# Binding an exposed strand of a TonB family protein

The edge of a β-sheet poses a particular chemical problem. Its backbone offers hydrogen bonds to almost any strand, so a binder must also suit the side chains around it. On this target, a TonB family protein from Fluviicola, the edge lies beside helices and a loop that mix aromatic, aliphatic and charged groups.

Target sequence: MKATILVITLFLTTFTSAFAGHGDNSLDRIIHRKISYPESLREKGVEASVYVKVRILAENKLEILQIASDSEEMKAIIEKQVQQIKIKVPQSLVGNTFNYTFKFQVQK

Starting minibinder, 69 residues: MLEKREYEFDSEEELRKFLEKVRRKAEELGSSSSEEPYEIDIIEFDSGNGNEYFIVYAYLPKSVFELLQ

The two are predicted to dock like this:
């Protein structure tokens, strides 16, 4: 009985996840091609994570809803990088919200 | 002299294979440990739906790059 309910719930969750989470390689690609490891921080060995939430305002315009990091210096630099991104995305993405995490690491 | 090249990987497994290969080839060529250090910078990109992507900046001698490809 309870297993049947779980299967239906998993199906709906999987379907929703496939729709909501699977589809937007074009925005993902634009975003991570425009983010770079800031050279001044890389040279100092600063490692950090930056969380960014954005909303698509138009086919060519995004808005930062939230940015957070364990490094205020990394946050400030990455925020400026994101603010300068010029997007070109399908109209179907307008109004949607996306979130990304960047982890910056130095290995030697 | 170090050269810079950029790599992209869609999986942690492919990233690990690349890093191990770099380590091995750098050791083969430059058994002297200190003449020119190398560096690998990694940006792990994770979307809110669990997709991972890796951007790697490798700063290696040209001779190491030639052994990688």
């Amino acid at each position: 009985m309870k297993a049947t309910i779980l299967v239906i719930t998993l199906f709906l969750t999987t379907f929703t996840s496939a729709f909501a989470g699977h589809g937007d390689n074009s925005l993902d690609r634009i975003i991570h091609r425009k983010i770079s490891y800031p050279e001044s921080l890389r040279e100092k060995g600063v490692e950090a994570s930056v969380y960014v939430k954005v909303r698509i305002l138009a086919e060519n315009k995004l808005e930062i809803l939230q940015i957070a990091s364990d490094s205020e210096e990394m946050k400030a630099i990455i925020e400026k990088q994101v603010q300068q991104i010029k997007i070109k995305v399908p109209q179907s993405l307008v109004g949607n919200t996306f979130n990304y995490t960047f982890k910056f690491q130095v290995q030697k | 002299m170090l050269e810079k090249r950029e790599y992209e990987f869609d999986s942690e497994e492919e990233l690990r294979k690349f890093l191990e290969k770099v380590r091995r080839k750098a050791e083969e060529l430059g058994s002297s440990s200190s003449e020119e250090p190398y560096e690998i910078d990694i940006i792990e990109f994770d979307s809110g739906n669990g997709n991972e992507y890796f951007i790697v900046y490798a700063y290696l001698p040209k001779s190491v790059f030639e052994l990688l490809q």

All structures and changes in binding described here are predictions, not measurements.

The binder's second strand and the following loop pair with target strand N99–Q107 through the backbones of I40, I42, E44, D46 and G48. Between these, binder D41, I43 and F45 reach toward the target's D28–R42 segment. Each trial makes substitutions in the incumbent, the best design so far.

## The central strand and its neighbor

Trial 1 combines I42T and Y53S. Binder I42 pairs with the backbone of target Q105, while Y53, on the third strand, rests against target H32. Binding-wise, the variant is predicted to be impaired. No reliable pose emerges, and although both substitutions remove nonpolar surface, neither can be blamed alone.

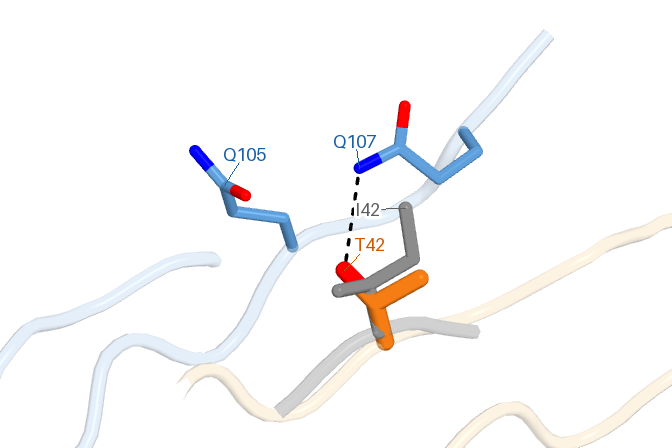
I42T near target Q105 and Q107, with the old side chain gray, the new one orange and target residues blue. Each close-up shows one of several predicted models, with close polar atoms joined by dashes; the text follows the consensus of the predictions, so the two can differ.

Trial 2 makes E44F, at a glutamate that shares a backbone hydrogen bond with target K103 and lies against it. Predicted binding strength seems lower than the incumbent's. The variant's placement is uncertain, but a carboxylate plausibly suits the neighboring lysine better than a neutral ring does.

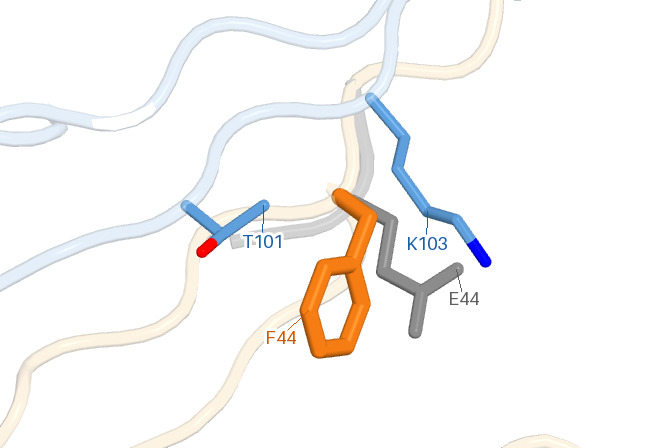
E44F, laid onto the earlier pose, with target T101 and K103.

Trial 3 introduces F45I. The binder's phenylalanine spreads across target D28, I31, H32, Y100 and F102. The short version: much better binding is expected, and this variant becomes the incumbent. Isoleucine touches only H32 and F102. Its compact, β-branched side chain may favor the strand conformation and fit more easily between the target's helix and sheet. Touching more residues need not mean fitting better.

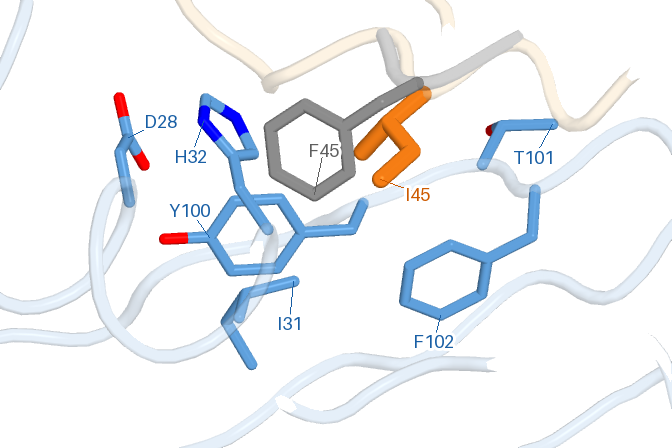
F45I among target D28, I31, H32, Y100, T101 and F102.

Trial 4 makes E52V on the binder's third strand, where the glutamate has no lasting contact with the target. The computed effect is strongly unfavorable for binding. The complex is no longer modelled with confidence, and direct contacts do not explain why.

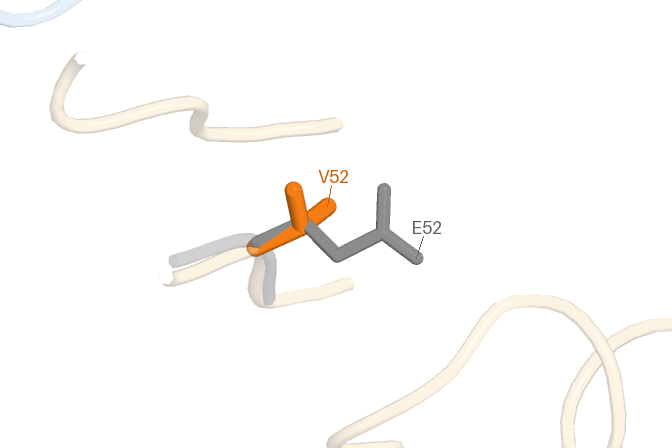
E52V, laid onto the earlier pose, with no target residue close enough to draw.

Trial 5 tests E44Y, again replacing the glutamate paired with target K103. The modelled association is much weaker than the incumbent's, and no dependable pose results. Tyrosine adds a hydroxyl to the ring but still lacks the negative charge that probably matters here.

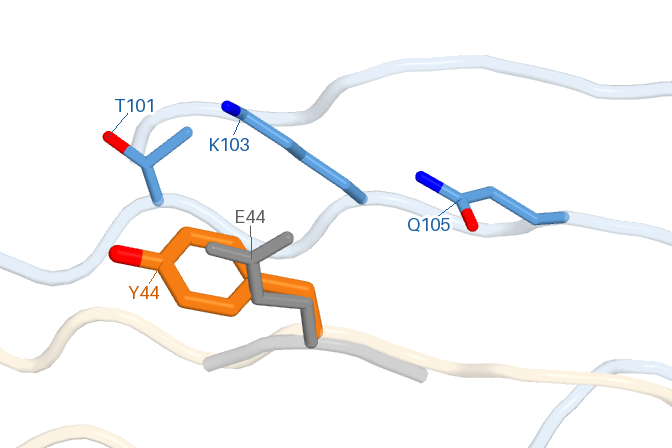
E44Y, laid onto the earlier pose, with target T101, K103 and Q105.

## The flanks of the paired strand

Trial 6 combines E8Y and D46N. In the incumbent, first-strand E8 has no steady partner, while D46 pairs with the backbone of target T101 and forms a salt bridge to target K103. Binding-wise, the variant is predicted to be severely impaired. The pose shifts, with Y8 meeting target F11 and H32, and binder Y53 meeting target D28. N46 keeps only the backbone bond. Either the lost charge near K103 or the new aromatic ring could be responsible.

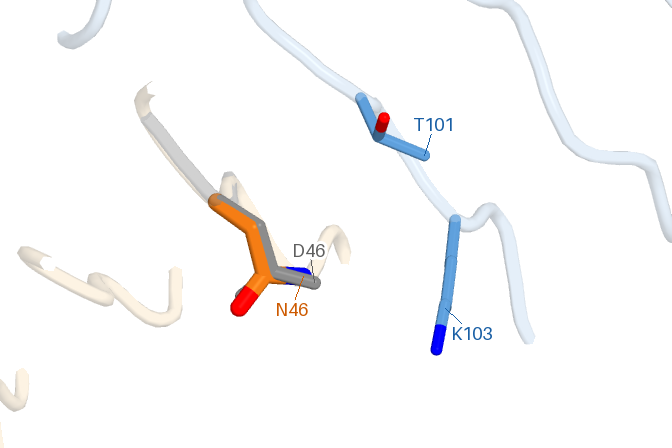
D46N with target T101 and K103, the old binder laid onto the new pose.

Trial 7 pairs D41A with N51D. Binder D41 lies against target Y37 and R42, forming a salt bridge with the latter, while third-strand N51 only grazes target G23. Predicted binding strength seems far higher than the incumbent's, so both substitutions are carried forward. A41 keeps the packing without the bridge. Binder E39 now leans on R42, and binder Y57 hydrogen-bonds to the backbone of Y37. A smaller residue at 41 may let these neighbors settle closer, whereas D51 sits near the like charge of target D28, with no obvious benefit. Still, the trial isolates neither substitution.

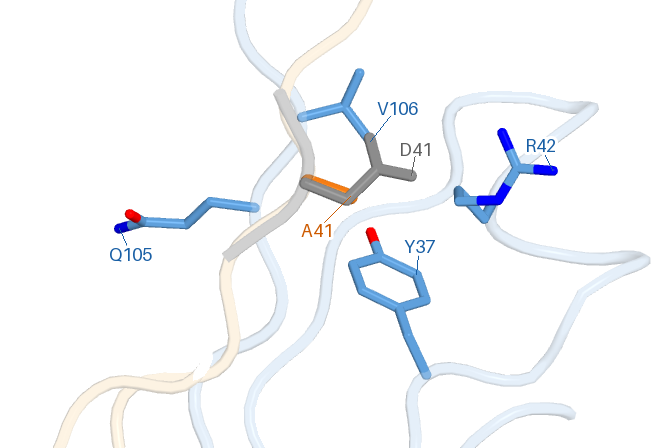
D41A with target Y37, R42, Q105 and V106.

Trial 8 makes S47A, removing the hydroxyl from a serine that rests on target Y100. In short, the prediction is worse binding. Alanine still touches Y100, and binder E8 gains a hydrogen bond to target H32, so the contacts leave the decline unexplained.

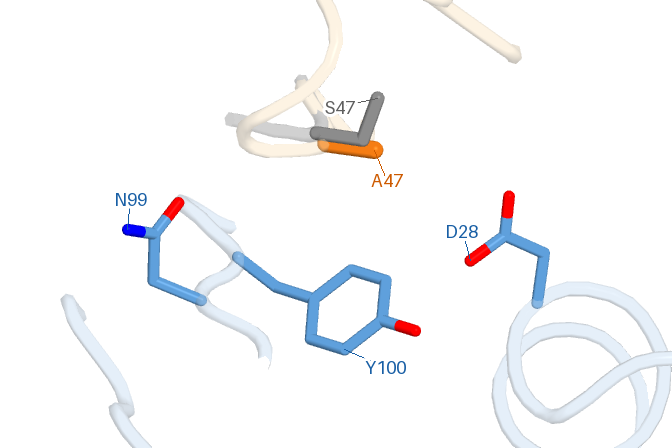
S47A with target D28, N99 and Y100, the old binder laid onto the new pose.

Trial 9 introduces I42K. The isoleucine pairs with target Q105 and, in this incumbent, also lies against target Q107. The computed effect is unfavorable for binding. Lysine keeps the backbone bond and adds packing and a hydrogen bond with Q105, but leaves Q107. Binder K4 and Y59 engage target E39, while the binder's own E39 stops packing against target R42. The new polar contacts may not repay the loss of a nonpolar, strand-favoring residue.

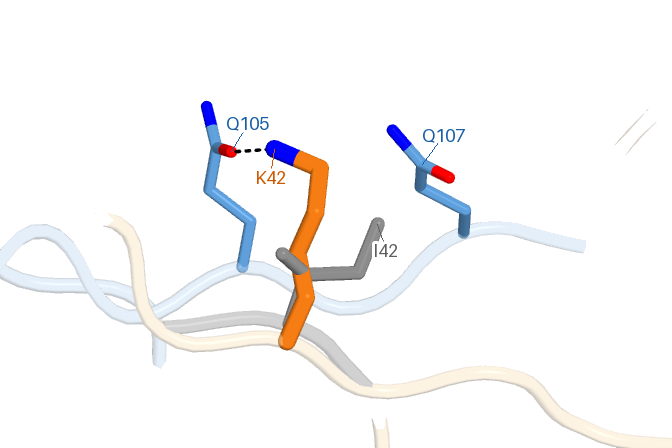
I42K with target Q105 and Q107, the old binder laid onto the new pose.

Trial 10 combines D46N and S47V, changing the aspartate that bridges to target K103 and the serine on target Y100. The modelled association is much weaker than the incumbent's. N46 retains its backbone bond but loses the bridge, V47 touches target D28 as well as Y100, and binder I43 parts from target I35. Both variants containing D46N fare badly, which suggests that the charge matters, though each carries a second substitution.

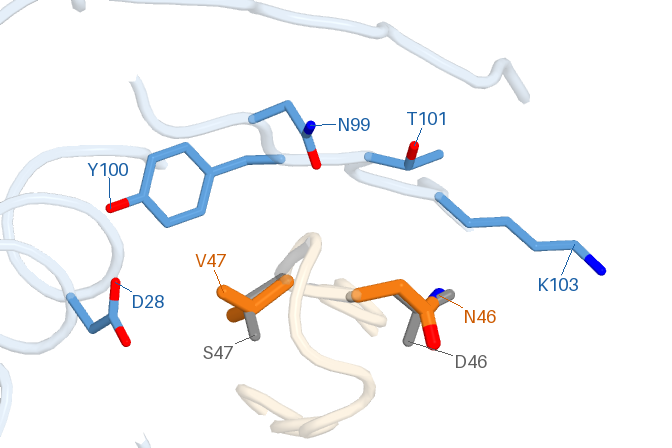
D46N and S47V with target D28, N99, Y100, T101 and K103.

## The patch around target Y37 and R42

Trial 11 makes A41S and Y57T. Binder A41 touches target Y37 and R42, while Y57 packs against Y37 and hydrogen-bonds to its backbone. Binding-wise, the variant is predicted to be about unchanged, and the incumbent stays. Serine preserves alanine's contacts, but threonine loses touch with the target. Binder I42 and I43 each shed some packing, while binder E39 gains target K108. The Y57 contacts appear dispensable in this combination.

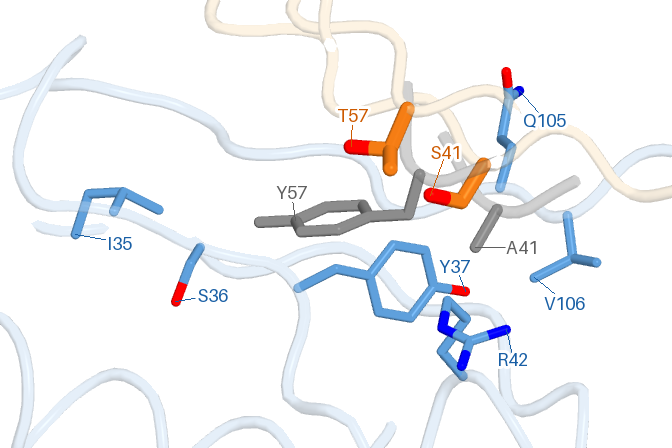
A41S and Y57T with target I35, S36, Y37, R42, Q105 and V106.

Trial 12 tests Y59E, replacing a third-strand tyrosine that lies against target R42 and hydrogen-bonds to it. Predicted binding strength seems roughly level with that of the incumbent, which is retained. The glutamate finds no steady partner, binder E39 loses its bridge to R42, and binder I55 leaves target H32. New contacts may compensate, since binder K4 bridges to target E39 and binder Y57 reaches R42. Placing an acid near an arginine does not guarantee a salt bridge.

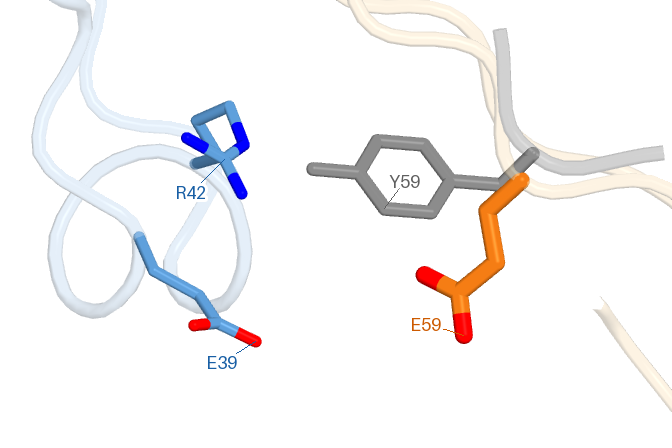
Y59E with target E39 and R42.

## Both faces of the binder's sheet

Trial 13 applies E44F to the present incumbent, where E44 adds a salt bridge to its packing and backbone bond with target K103. The short version: much worse binding is expected. Phenylalanine keeps the packing and backbone bond, but the bridges from both binder positions 44 and 46 disappear. This supports the inference that K103 favors an acidic partner.

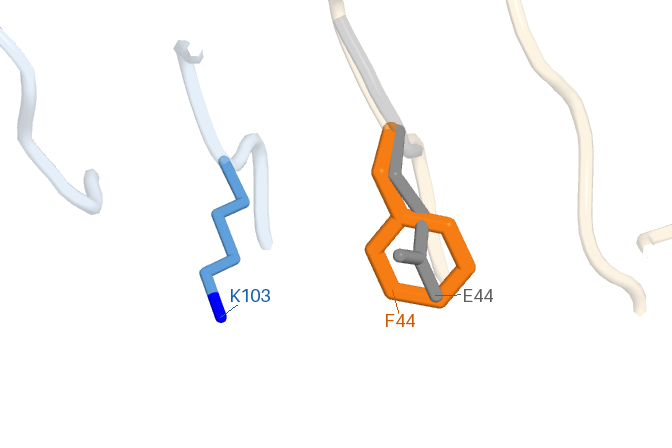
E44F with target K103, the old binder laid onto the new pose.

Trial 14 repeats E52V, at a binder position still without a steady target contact. The computed effect is about neutral for binding, and the substitution is not kept. Valine also finds no partner, and binder I42 slips off target Q107. The contrast with trial 4 suggests that a substitution's cost depends on the surrounding sequence.

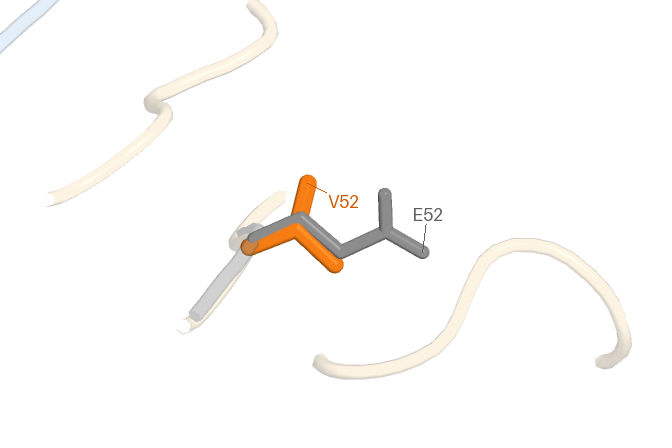
E52V, with no target residue close enough to draw.

Trial 15 combines I43T and I45A. Binder I43 nestles among target I35, S36, Y37, F102 and F104, and I45 meets target H32 and F102. The modelled association is far weaker than the incumbent's. In a shifted pose, T43 packs only against F104 and makes a backbone hydrogen bond with H32, while A45 keeps its partners. Binder Y57 loses Y37, though binder E8 and D10 gain salt bridges to target R33 and R29. Those peripheral ion pairs probably cannot replace nonpolar bulk at the center.

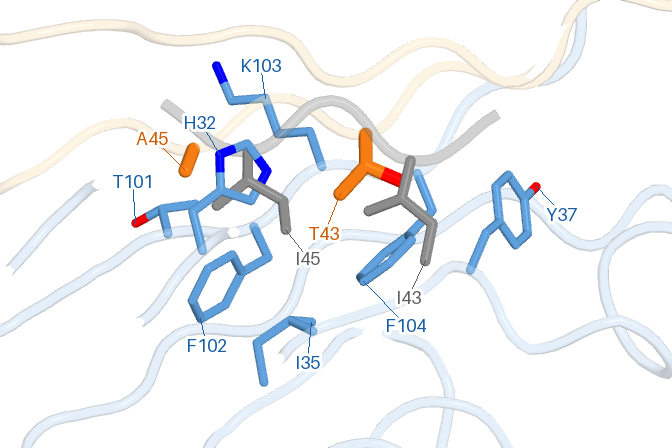
I43T and I45A with target H32, I35, Y37, T101, F102, K103 and F104.

Trial 16 makes D46E, lengthening the acid that pairs with target T101 and bridges to target K103. Binding-wise, the variant is predicted to be essentially unchanged, so the incumbent stands. Glutamate keeps the backbone bond but not the bridge, suggesting that nearby negative charge matters more than this particular ion pair.

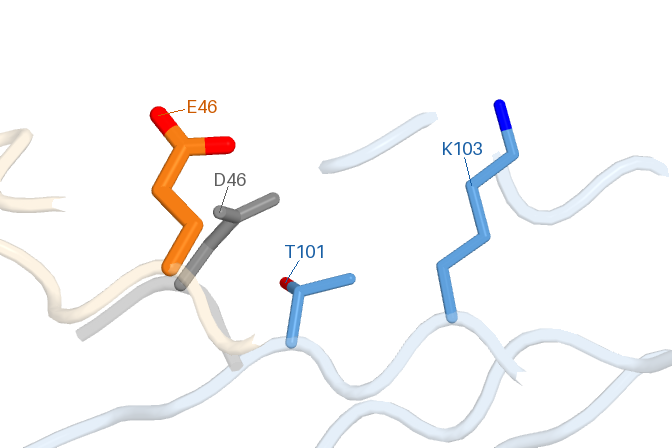
D46E with target T101 and K103.

## The interface as a whole

The best design comes from trial 7. It carries D41A, F45I and N51D, has a confidently modelled interface, and is predicted to bind far better than the starting design.

Final sequence: MLEKREYEFDSEEELRKFLEKVRRKAEELGSSSSEEPYEIAIIEIDSGNGDEYFIVYAYLPKSVFELLQ

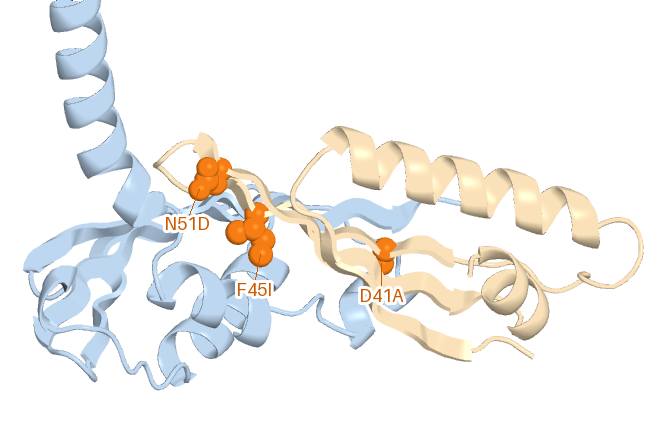
The final complex, with the target pale blue, the binder pale orange and side chains that differ from the start as orange spheres.

The predictions favor a binder strand that pairs with target N99–Q107 and carries isoleucines at 43 and 45, facing target H32, F102 and F104. On the other face, they favor isoleucine at 42, glutamate at 44 and an acid at 46, the last two beside target K103. A small residue at 41 appears to suit target Y37 and R42, and serine is preferred at 47. Binder Y57 and Y59 seem more replaceable.

The predictions argue against aromatic rings at binder position 44, phenylalanine at 45 and lysine at 42. On the evidence of combined substitutions, they also disfavor neutralizing position 46 or shrinking both central isoleucines.